The target is a GNAT family N-acetyltransferase from Actinomycetes.

Target sequence: MTMPTRVRRAEVSDLPFILRQEREYMETIEPHALLGWLTVLDQNLELWIDCLPHTFVCPDADGRPLGYVMGSLDGDKATLVSISVLAGRRRRGLGRLLLEAFEQDAGSSGARVLEIAVYPGNQAHLLYRAAGYEATGQDGEFVLFSKTLGAATGGNRAVLR

Starting binder sequence: MDDDDAVFEEALALLAGRGHPLSPAERELARELRRARRERGPGFPEYVRELIDEFRADYIRTGDDDVLRLIILLRLILRRI

Modelled complex:
């Protein structure tokens, strides 16, 4: 097939799929944090509804989601809130495809810095390093990764130093 | 259609979205909410929050996506009122 796999923007109706993946992640990778995560469910749902404009789904041929990426934008900083690919559907290209959708959307929305907090038991750090992210610190148990996006050379040049 | 009723139709449309037809429970909840808004007036937002609390407890216990969809419906309505 010569046409590449595409992503689509998430809709409200995708939230149950996304939340199921988040819950499964908490149950299997961060079980110590599950109860805390459940106690702030309402706050997370509000955040995720607000994040939908920066959230993308990778569908199968029938339109069913195989994975998602959820971003959040605050000024010139974009945060990768969550990314997941269904177990058994983890072809190496899907994670990269979703990360690229987050990056392209973030850049188009004015972001200059991309940030990710990665739990050490999560193998996704391999994906981020391959995509040019660098470890920049630690926040509790999480390793912080960031990547600076290039600025347009014809854009705003700082007049002040 | 009443301007107050538009919020329920819009929330239901968002929830139905891509390939997720509305369940009987979702349709019934929306009908109950329309009635409750007329009956409770200014007390309606607190009624919605009470329902969210009850369904959240159920979702925490069960992990049931059908319950989660009811919570999402309630959140969408609460955000618009």

All the structures and outcomes that follow are computed predictions, and none has been tested at the bench.

Are the binder mutations p.Asp58Glu and p.Leu68Phe predicted to be tolerated without loss of affinity? Asp58 has no stable contact, while Leu68, on helix 4, rests against target Pro16, Leu19 and Leu45. Yes, and predicted affinity even improves. Phe68 keeps those partners and adds target Leu15, while Glu58 stays out of contact. The larger ring probably fills this hydrophobic patch better, though neither mutation is tried alone. This design becomes the template, the best so far, on which the next trial builds.

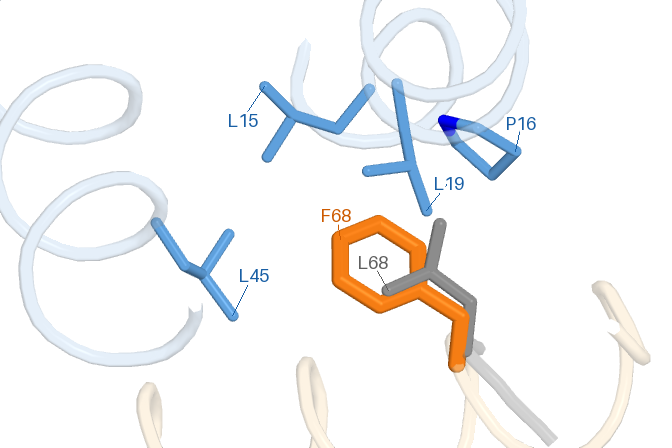
Position 68 in p.Leu68Phe, with the old side chain gray, the new one orange, and target Leu15, Pro16, Leu19 and Leu45 blue. Here and below, any dashes link polar atoms that lie close in one sampled model; some don't hold up in repeat predictions, and the text doesn't count them.

We need a binder at least as good as the template. Does p.Arg18Asp with p.Ile60Met clear that bar? Loop residue Arg18 lies against target Arg8 and forms a salt bridge with target Glu11; Ile60, on helix 3, touches target Leu38. No, it is predicted to fall short. Met60 keeps its partner, but Asp18 puts a negative charge beside Glu11, probably turning attraction into repulsion.

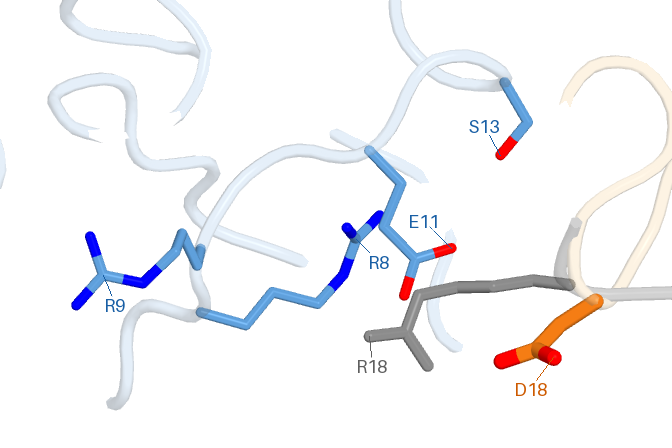
The p.Arg18Asp site with target Arg8, Arg9, Glu11 and Ser13.

Would p.Leu15Asp with p.Gly63Asn be predicted to bind more weakly than the template, or more strongly? Leu15, on binder helix 1, grazes target Val12 and Ser13, and the loop backbone at Gly63 hydrogen-bonds to target Arg20. Much more weakly, the prediction says. Asn63 bonds to target Arg23 instead, Asp15 remains peripheral, and binder Leu14 loses target Val12. Replacing a leucine with a charge may unsettle helix 1, or the loop may need glycine's flexibility.

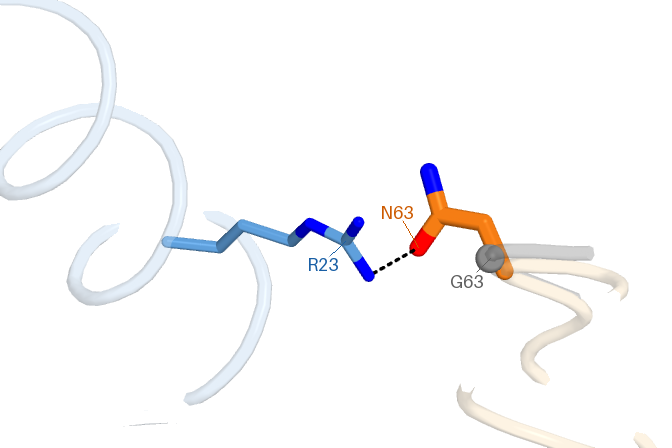
The p.Gly63Asn site with target Arg23.

Do p.Ile72Val and p.Arg79Leu reduce predicted binding? On helix 4, Ile72 contacts target Leu15, Pro16 and Leu45, while Arg79 lies against target Ile49 and pairs with target Glu46 and Asp50. Yes, sharply. The shorter Val72 reaches only Leu45, and Leu79 keeps the packing but cannot form salt bridges. Lost hydrophobic coverage and lost charge pairing may both contribute.

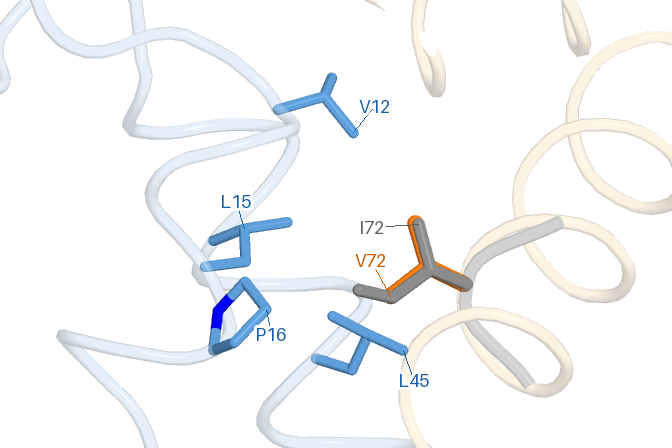
The p.Ile72Val site with target Val12, Leu15, Pro16 and Leu45.

Can the template take p.Leu15Arg and p.Arg79Tyr without losing computed affinity? The binder's Leu15 only skims target Val12 and Ser13, while its Arg79 bridges to target Glu46 and Asp50. No, predicted affinity collapses. The complex has no reliable modelled arrangement, so new contacts cannot be read. Tyrosine lacks the charge that suits those acids, but either mutation could be responsible.

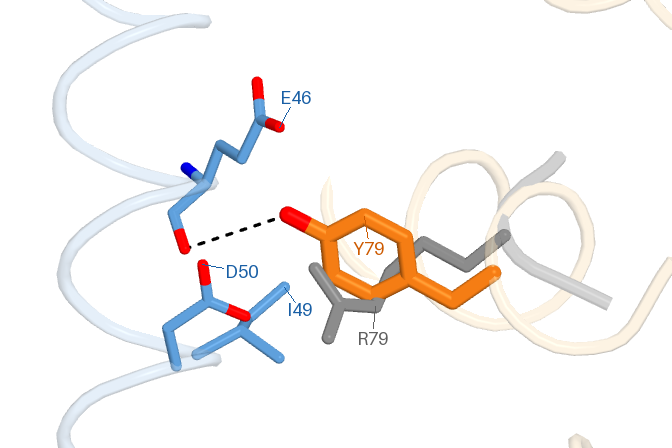
The p.Arg79Tyr site with target Glu46, Ile49 and Asp50.

Does a variant with p.Gly17Gln and p.Leu76Trp measure up to the template? Loop residue Gly17 brushes target Glu11 and Ser13, and Leu76, on helix 4, sits against target Val12. No, it is predicted to fall far short. Yet Gln17 touches Glu11 and hydrogen-bonds with Val12 and Ser13, and Trp76 adds target Ile49. These gains do not explain the result; more contact need not mean a better fit.

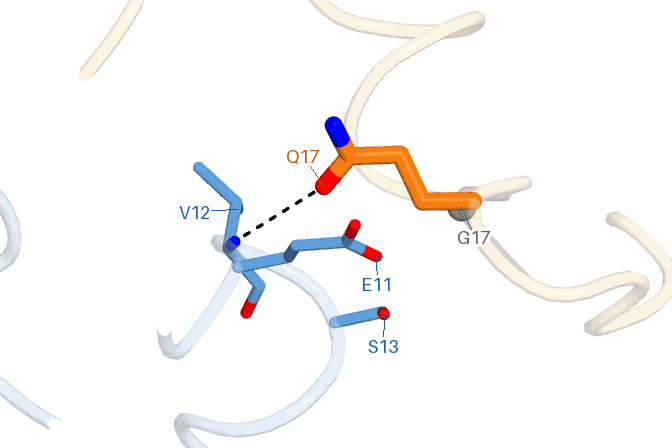
The p.Gly17Gln site with target Glu11, Val12 and Ser13.

Would p.Asp53Leu with p.Asp65Trp weaken modelled binding or strengthen it? Asp53, on helix 3, sits near the like charge of target Asp42, and Asp65, on helix 4, forms a salt bridge with target Arg20. A large weakening is predicted. Leu53 makes no lasting contact, and Trp65 lies on target Leu19 and Arg20 without the charge pair. Binder Phe68 also loses target Leu15. Any relief from repulsion seems outweighed by the lost bridge and disturbed packing.

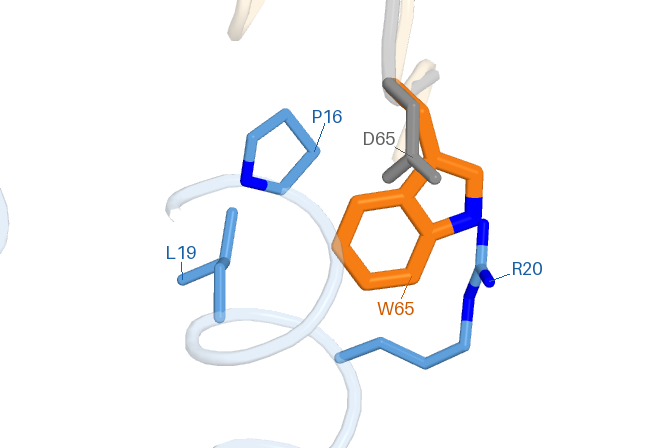
The p.Asp65Trp site with target Pro16, Leu19 and Arg20.

Does modelled binding drop with p.Arg18Trp and p.Ile71Gly? Arg18 pairs with target Glu11, while Ile71, on helix 4, makes only glancing contact with target Asp42 and Leu45. Yes, steeply. Trp18 lies on target Val12 and Ser13, Gly71 touches nothing consistently, and binder Ile72 loses target Pro16. The missing salt bridge is a likely cost, and glycine may also loosen the helix.

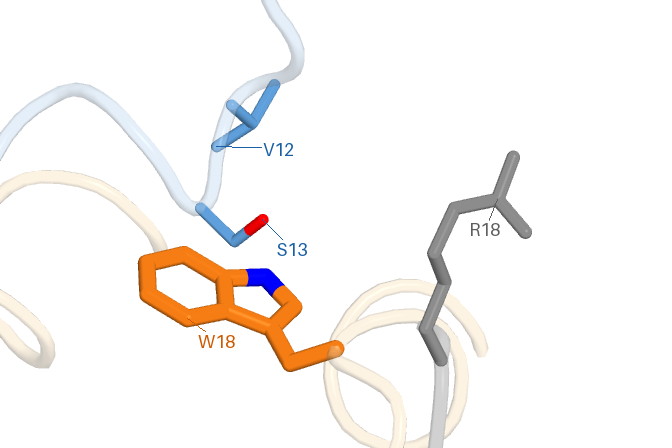
The p.Arg18Trp site with target Val12 and Ser13, the old binder superimposed on the new pose.

Are p.Leu15Lys and p.Asp65Gly tolerated? Binder Leu15 sits at the fringe of target Val12 and Ser13, and Asp65 pairs with target Arg20. No, much of the predicted affinity is lost. Neither new residue holds a contact, and binder Leu14 again leaves target Val12. The broken bridge may matter, and Leu15 may support the binder's own fold.

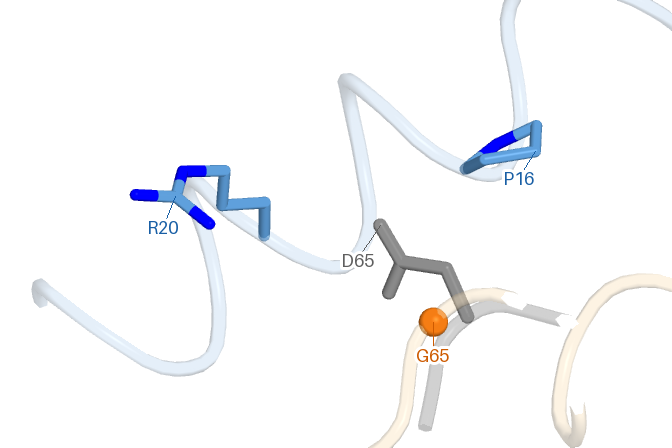
The p.Asp65Gly site with target Pro16 and Arg20.

Is a design with p.Tyr59Val and p.Arg79Ser at least the template's equal? Tyr59, on helix 3, covers target Leu19 and Leu41 and hydrogen-bonds to target Arg23; Arg79 engages target Glu46, Ile49 and Asp50. No, the prediction puts it far behind. Val59 retains only Leu41, and Ser79 loses hold altogether. Both seem too short to replace side chains that combine packing with a polar tip.

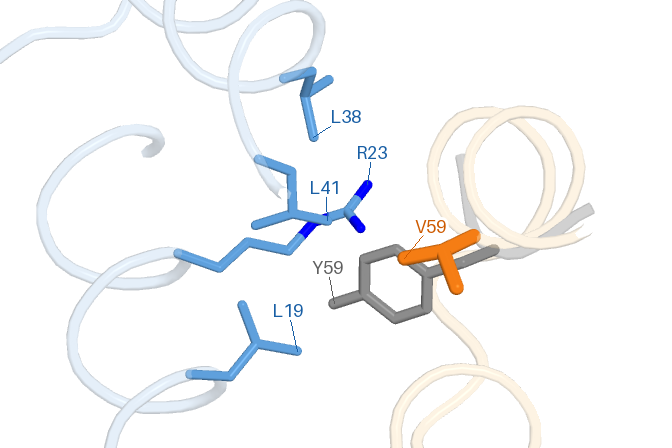
The p.Tyr59Val site with target Leu19, Arg23, Leu38 and Leu41.

Which way would p.Ile60Arg with p.Asp65Asn move computed binding? Ile60 leans on target Leu38, and Asp65 pairs with target Arg20. Far toward weaker, by prediction. Arg60 trades its packing for hydrogen bonds to the backbone of target Leu38 and Thr39, while Asn65 hardly reaches Arg20. Asparagine is shaped much like aspartate, which hints that charge matters here, though Arg60 may share the blame.

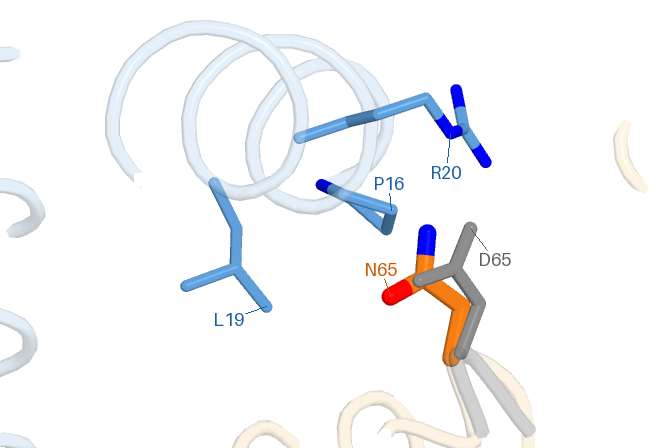
The p.Asp65Asn site with target Pro16, Leu19 and Arg20.

Are p.Gly17Ala and p.Ile81Val expected to reduce binding? Gly17 lightly touches target Glu11 and Ser13, and Ile81, at the binder's C-terminus, has no regular partner. No, predicted binding holds about level. Ala17 makes a backbone hydrogen bond to Ser13, and Val81 stays clear of the target. Such small changes at the margin apparently matter little, and the template stays as it is.

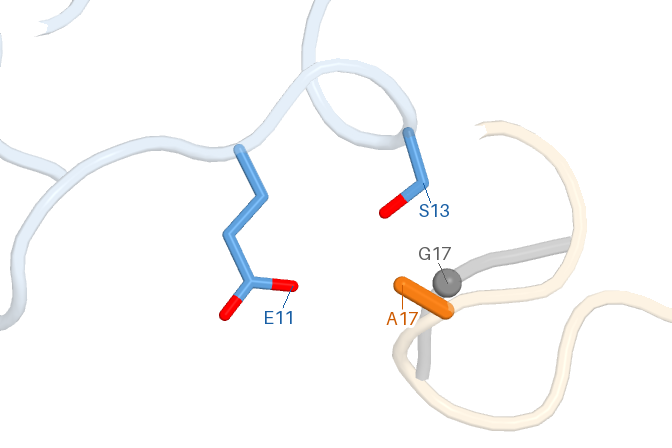
The p.Gly17Ala site with target Glu11 and Ser13.

Does modelled affinity survive p.Ile71Met with p.Arg75Glu? Ile71 skims target Asp42 and Leu45, while Arg75, a turn along helix 4, rests on Leu45 and forms a salt bridge with target Glu46. Yes, and it is even predicted to rise. Met71 settles on target Leu41 and Asp42, Glu75 adds target Ile49, and binder Phe68 now also reaches target Leu41 and Trp48. Closer packing plausibly outweighs the like charge that Glu75 brings to Glu46, which also loses its bridge to binder Arg79. Neither mutation can be credited alone, and both enter the template.

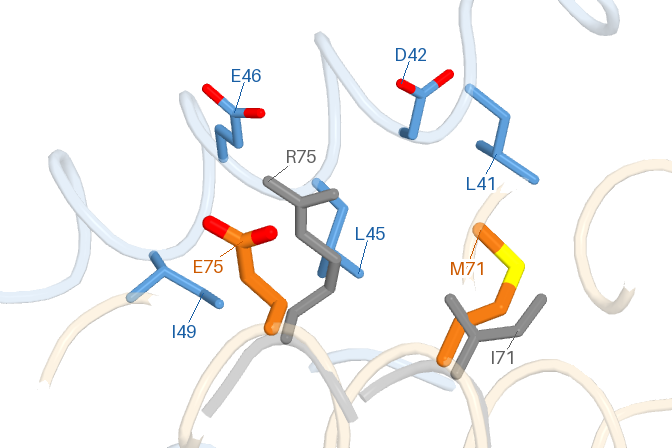
The p.Ile71Met and p.Arg75Glu sites with target Leu41, Asp42, Leu45, Glu46 and Ile49.

Does p.Gly17Ala with p.Asp65Glu clear this new bar? Gly17 borders target Glu11 and Ser13, and Asp65 touches and pairs with target Arg20. Yes, it is predicted to surpass it. Ala17 again bonds to Ser13 through its backbone, Glu65 preserves the salt bridge, and binder Arg69 gains target Pro16. Since Ala17 brought no clear gain earlier, glutamate's longer reach is the likelier cause, though that comparison used a different template. Both mutations are carried forward.

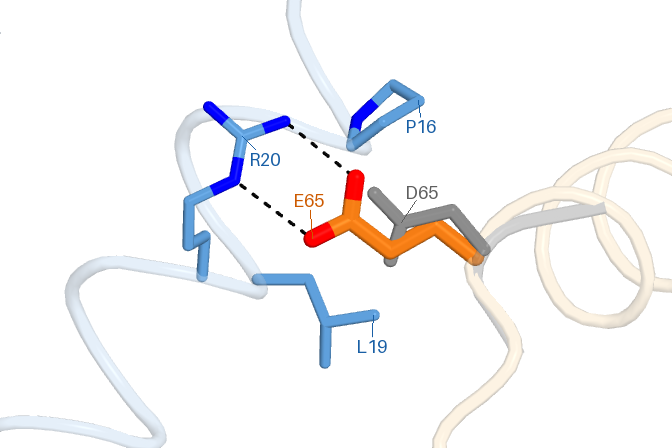
The p.Asp65Glu site with target Pro16, Leu19 and Arg20.

Would p.Ala57Glu with p.Leu70His be predicted to bind more weakly or more strongly? Neither Ala57, on helix 3, nor Leu70, on helix 4, has a steady partner on the target. Probably neither; the predictions are roughly equal. The replacements also stay out of the interface, which likely explains why so little changes. The template is kept.

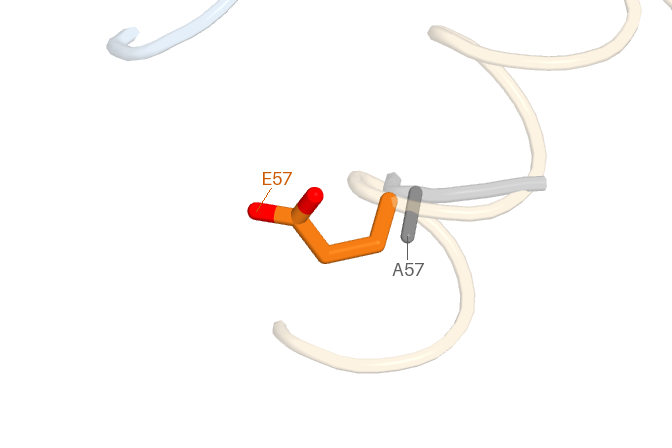
The p.Ala57Glu site, with no target residue near enough to draw.

Do p.Phe68Tyr and p.Arg69Trp cost any predicted binding? Phe68 nestles among target Leu15, Pro16, Leu19, Leu41, Leu45 and Trp48, and Arg69 touches target Pro16. Yes, a great deal. Tyr68 loses Leu41 and Trp48, while Trp69 spreads onto target Val12, which binder Leu14 no longer touches. A hydroxyl may sit poorly in this nonpolar pocket, and the tryptophan may crowd its neighbours.

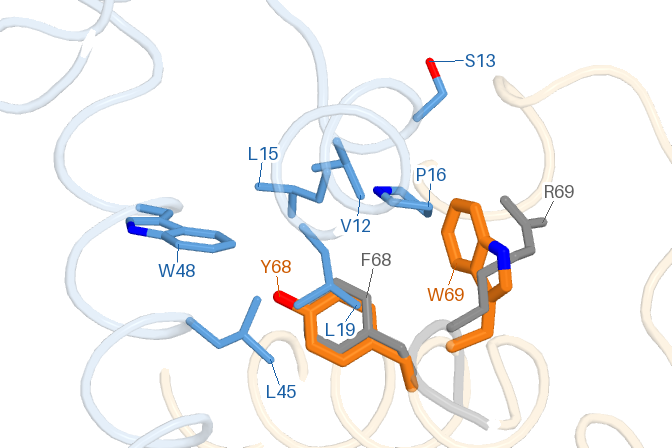
The p.Phe68Tyr and p.Arg69Trp sites with target Val12, Ser13, Leu15, Pro16, Leu19, Leu45 and Trp48.

Can p.Leu15Thr and p.Glu65Gln be made at no cost in computed affinity? Binder Leu15 grazes target Val12 and Ser13, and Glu65 pairs with target Arg20. No, a large loss is predicted. Thr15 remains marginal, and Gln65 touches Arg20 without a salt bridge. This again suggests that position 65 needs an acid, although every variant replacing binder Leu15 has also fared badly.

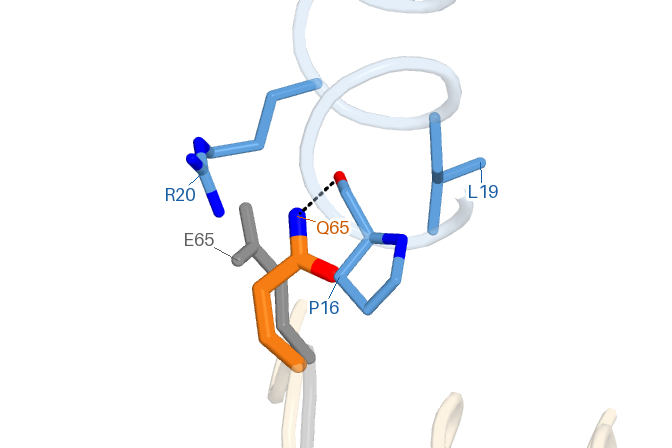
The p.Glu65Gln site with target Pro16, Leu19 and Arg20.

Does p.Tyr59Asp with p.Phe68Leu keep pace with the template? Tyr59 covers target Leu19, Leu38 and Leu41 and bonds to target Arg23, while Phe68 fills the adjoining hydrophobic pocket. No, it is predicted to trail far behind. No trustworthy pose emerges, so the explanation is tentative. Leu68 was accommodated in the starting design, which casts more suspicion on putting a short acid against the target's leucines.

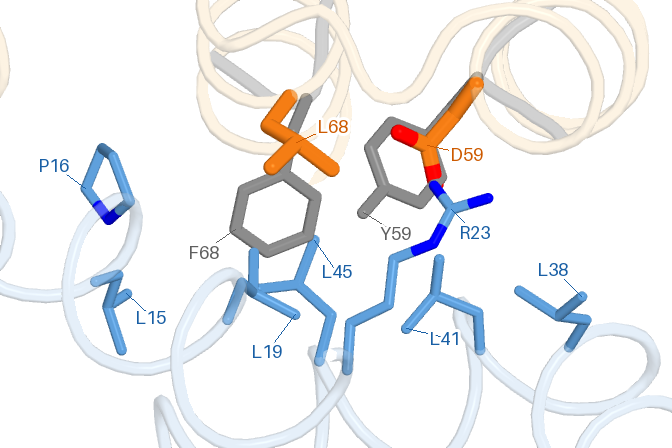
The p.Tyr59Asp and p.Phe68Leu sites with target Leu15, Pro16, Leu19, Arg23, Leu38, Leu41 and Leu45.

The best design overall carries p.Gly17Ala, p.Asp58Glu, p.Asp65Glu, p.Leu68Phe, p.Ile71Met and p.Arg75Glu. It is predicted to bind far better than the starting binder, with a confidently modelled interface.

Final binder sequence: MDDDDAVFEEALALLAARGHPLSPAERELARELRRARRERGPGFPEYVRELIDEFRAEYIRTGDEDVFRLMILLELILRRI

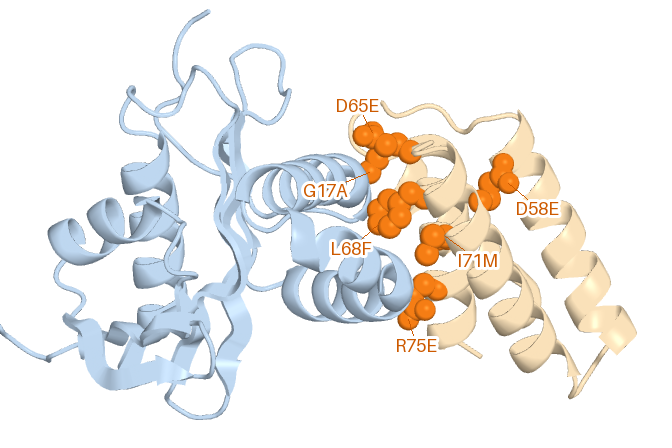
The whole final complex, with the target pale blue, the binder pale orange, and side chains that differ from the start as orange spheres.

What, then, does this target want? With mutations always tried in pairs, each preference is an inference, but the predictions favor a well-filled hydrophobic centre. Binder Phe68, Met71 and Ile72 together cover the patch formed by target Leu15, Pro16, Leu19, Leu41, Leu45 and Trp48. Beside them, Tyr59 combines an aromatic face with a hydrogen bond to target Arg23, Ile60 covers target Leu38, and Leu14 and Leu76 meet target Val12.

Around that centre, the predictions favor complementary charges: an acid at binder position 65, preferably glutamate, for target Arg20, and arginines at 18 and 79 for target Glu11 and Asp50. Position 75 can do without its salt bridge, at least alongside Met71, and positions 57, 58, 70 and 81 accept the changes tried.

The predictions argue against removing the charges at binder positions 18, 65 and 79, shrinking 59, 68 or 72, adding a hydroxyl at 68, or forcing tryptophan into the rim. They also favor keeping the binder's Leu15, however little of the target it touches.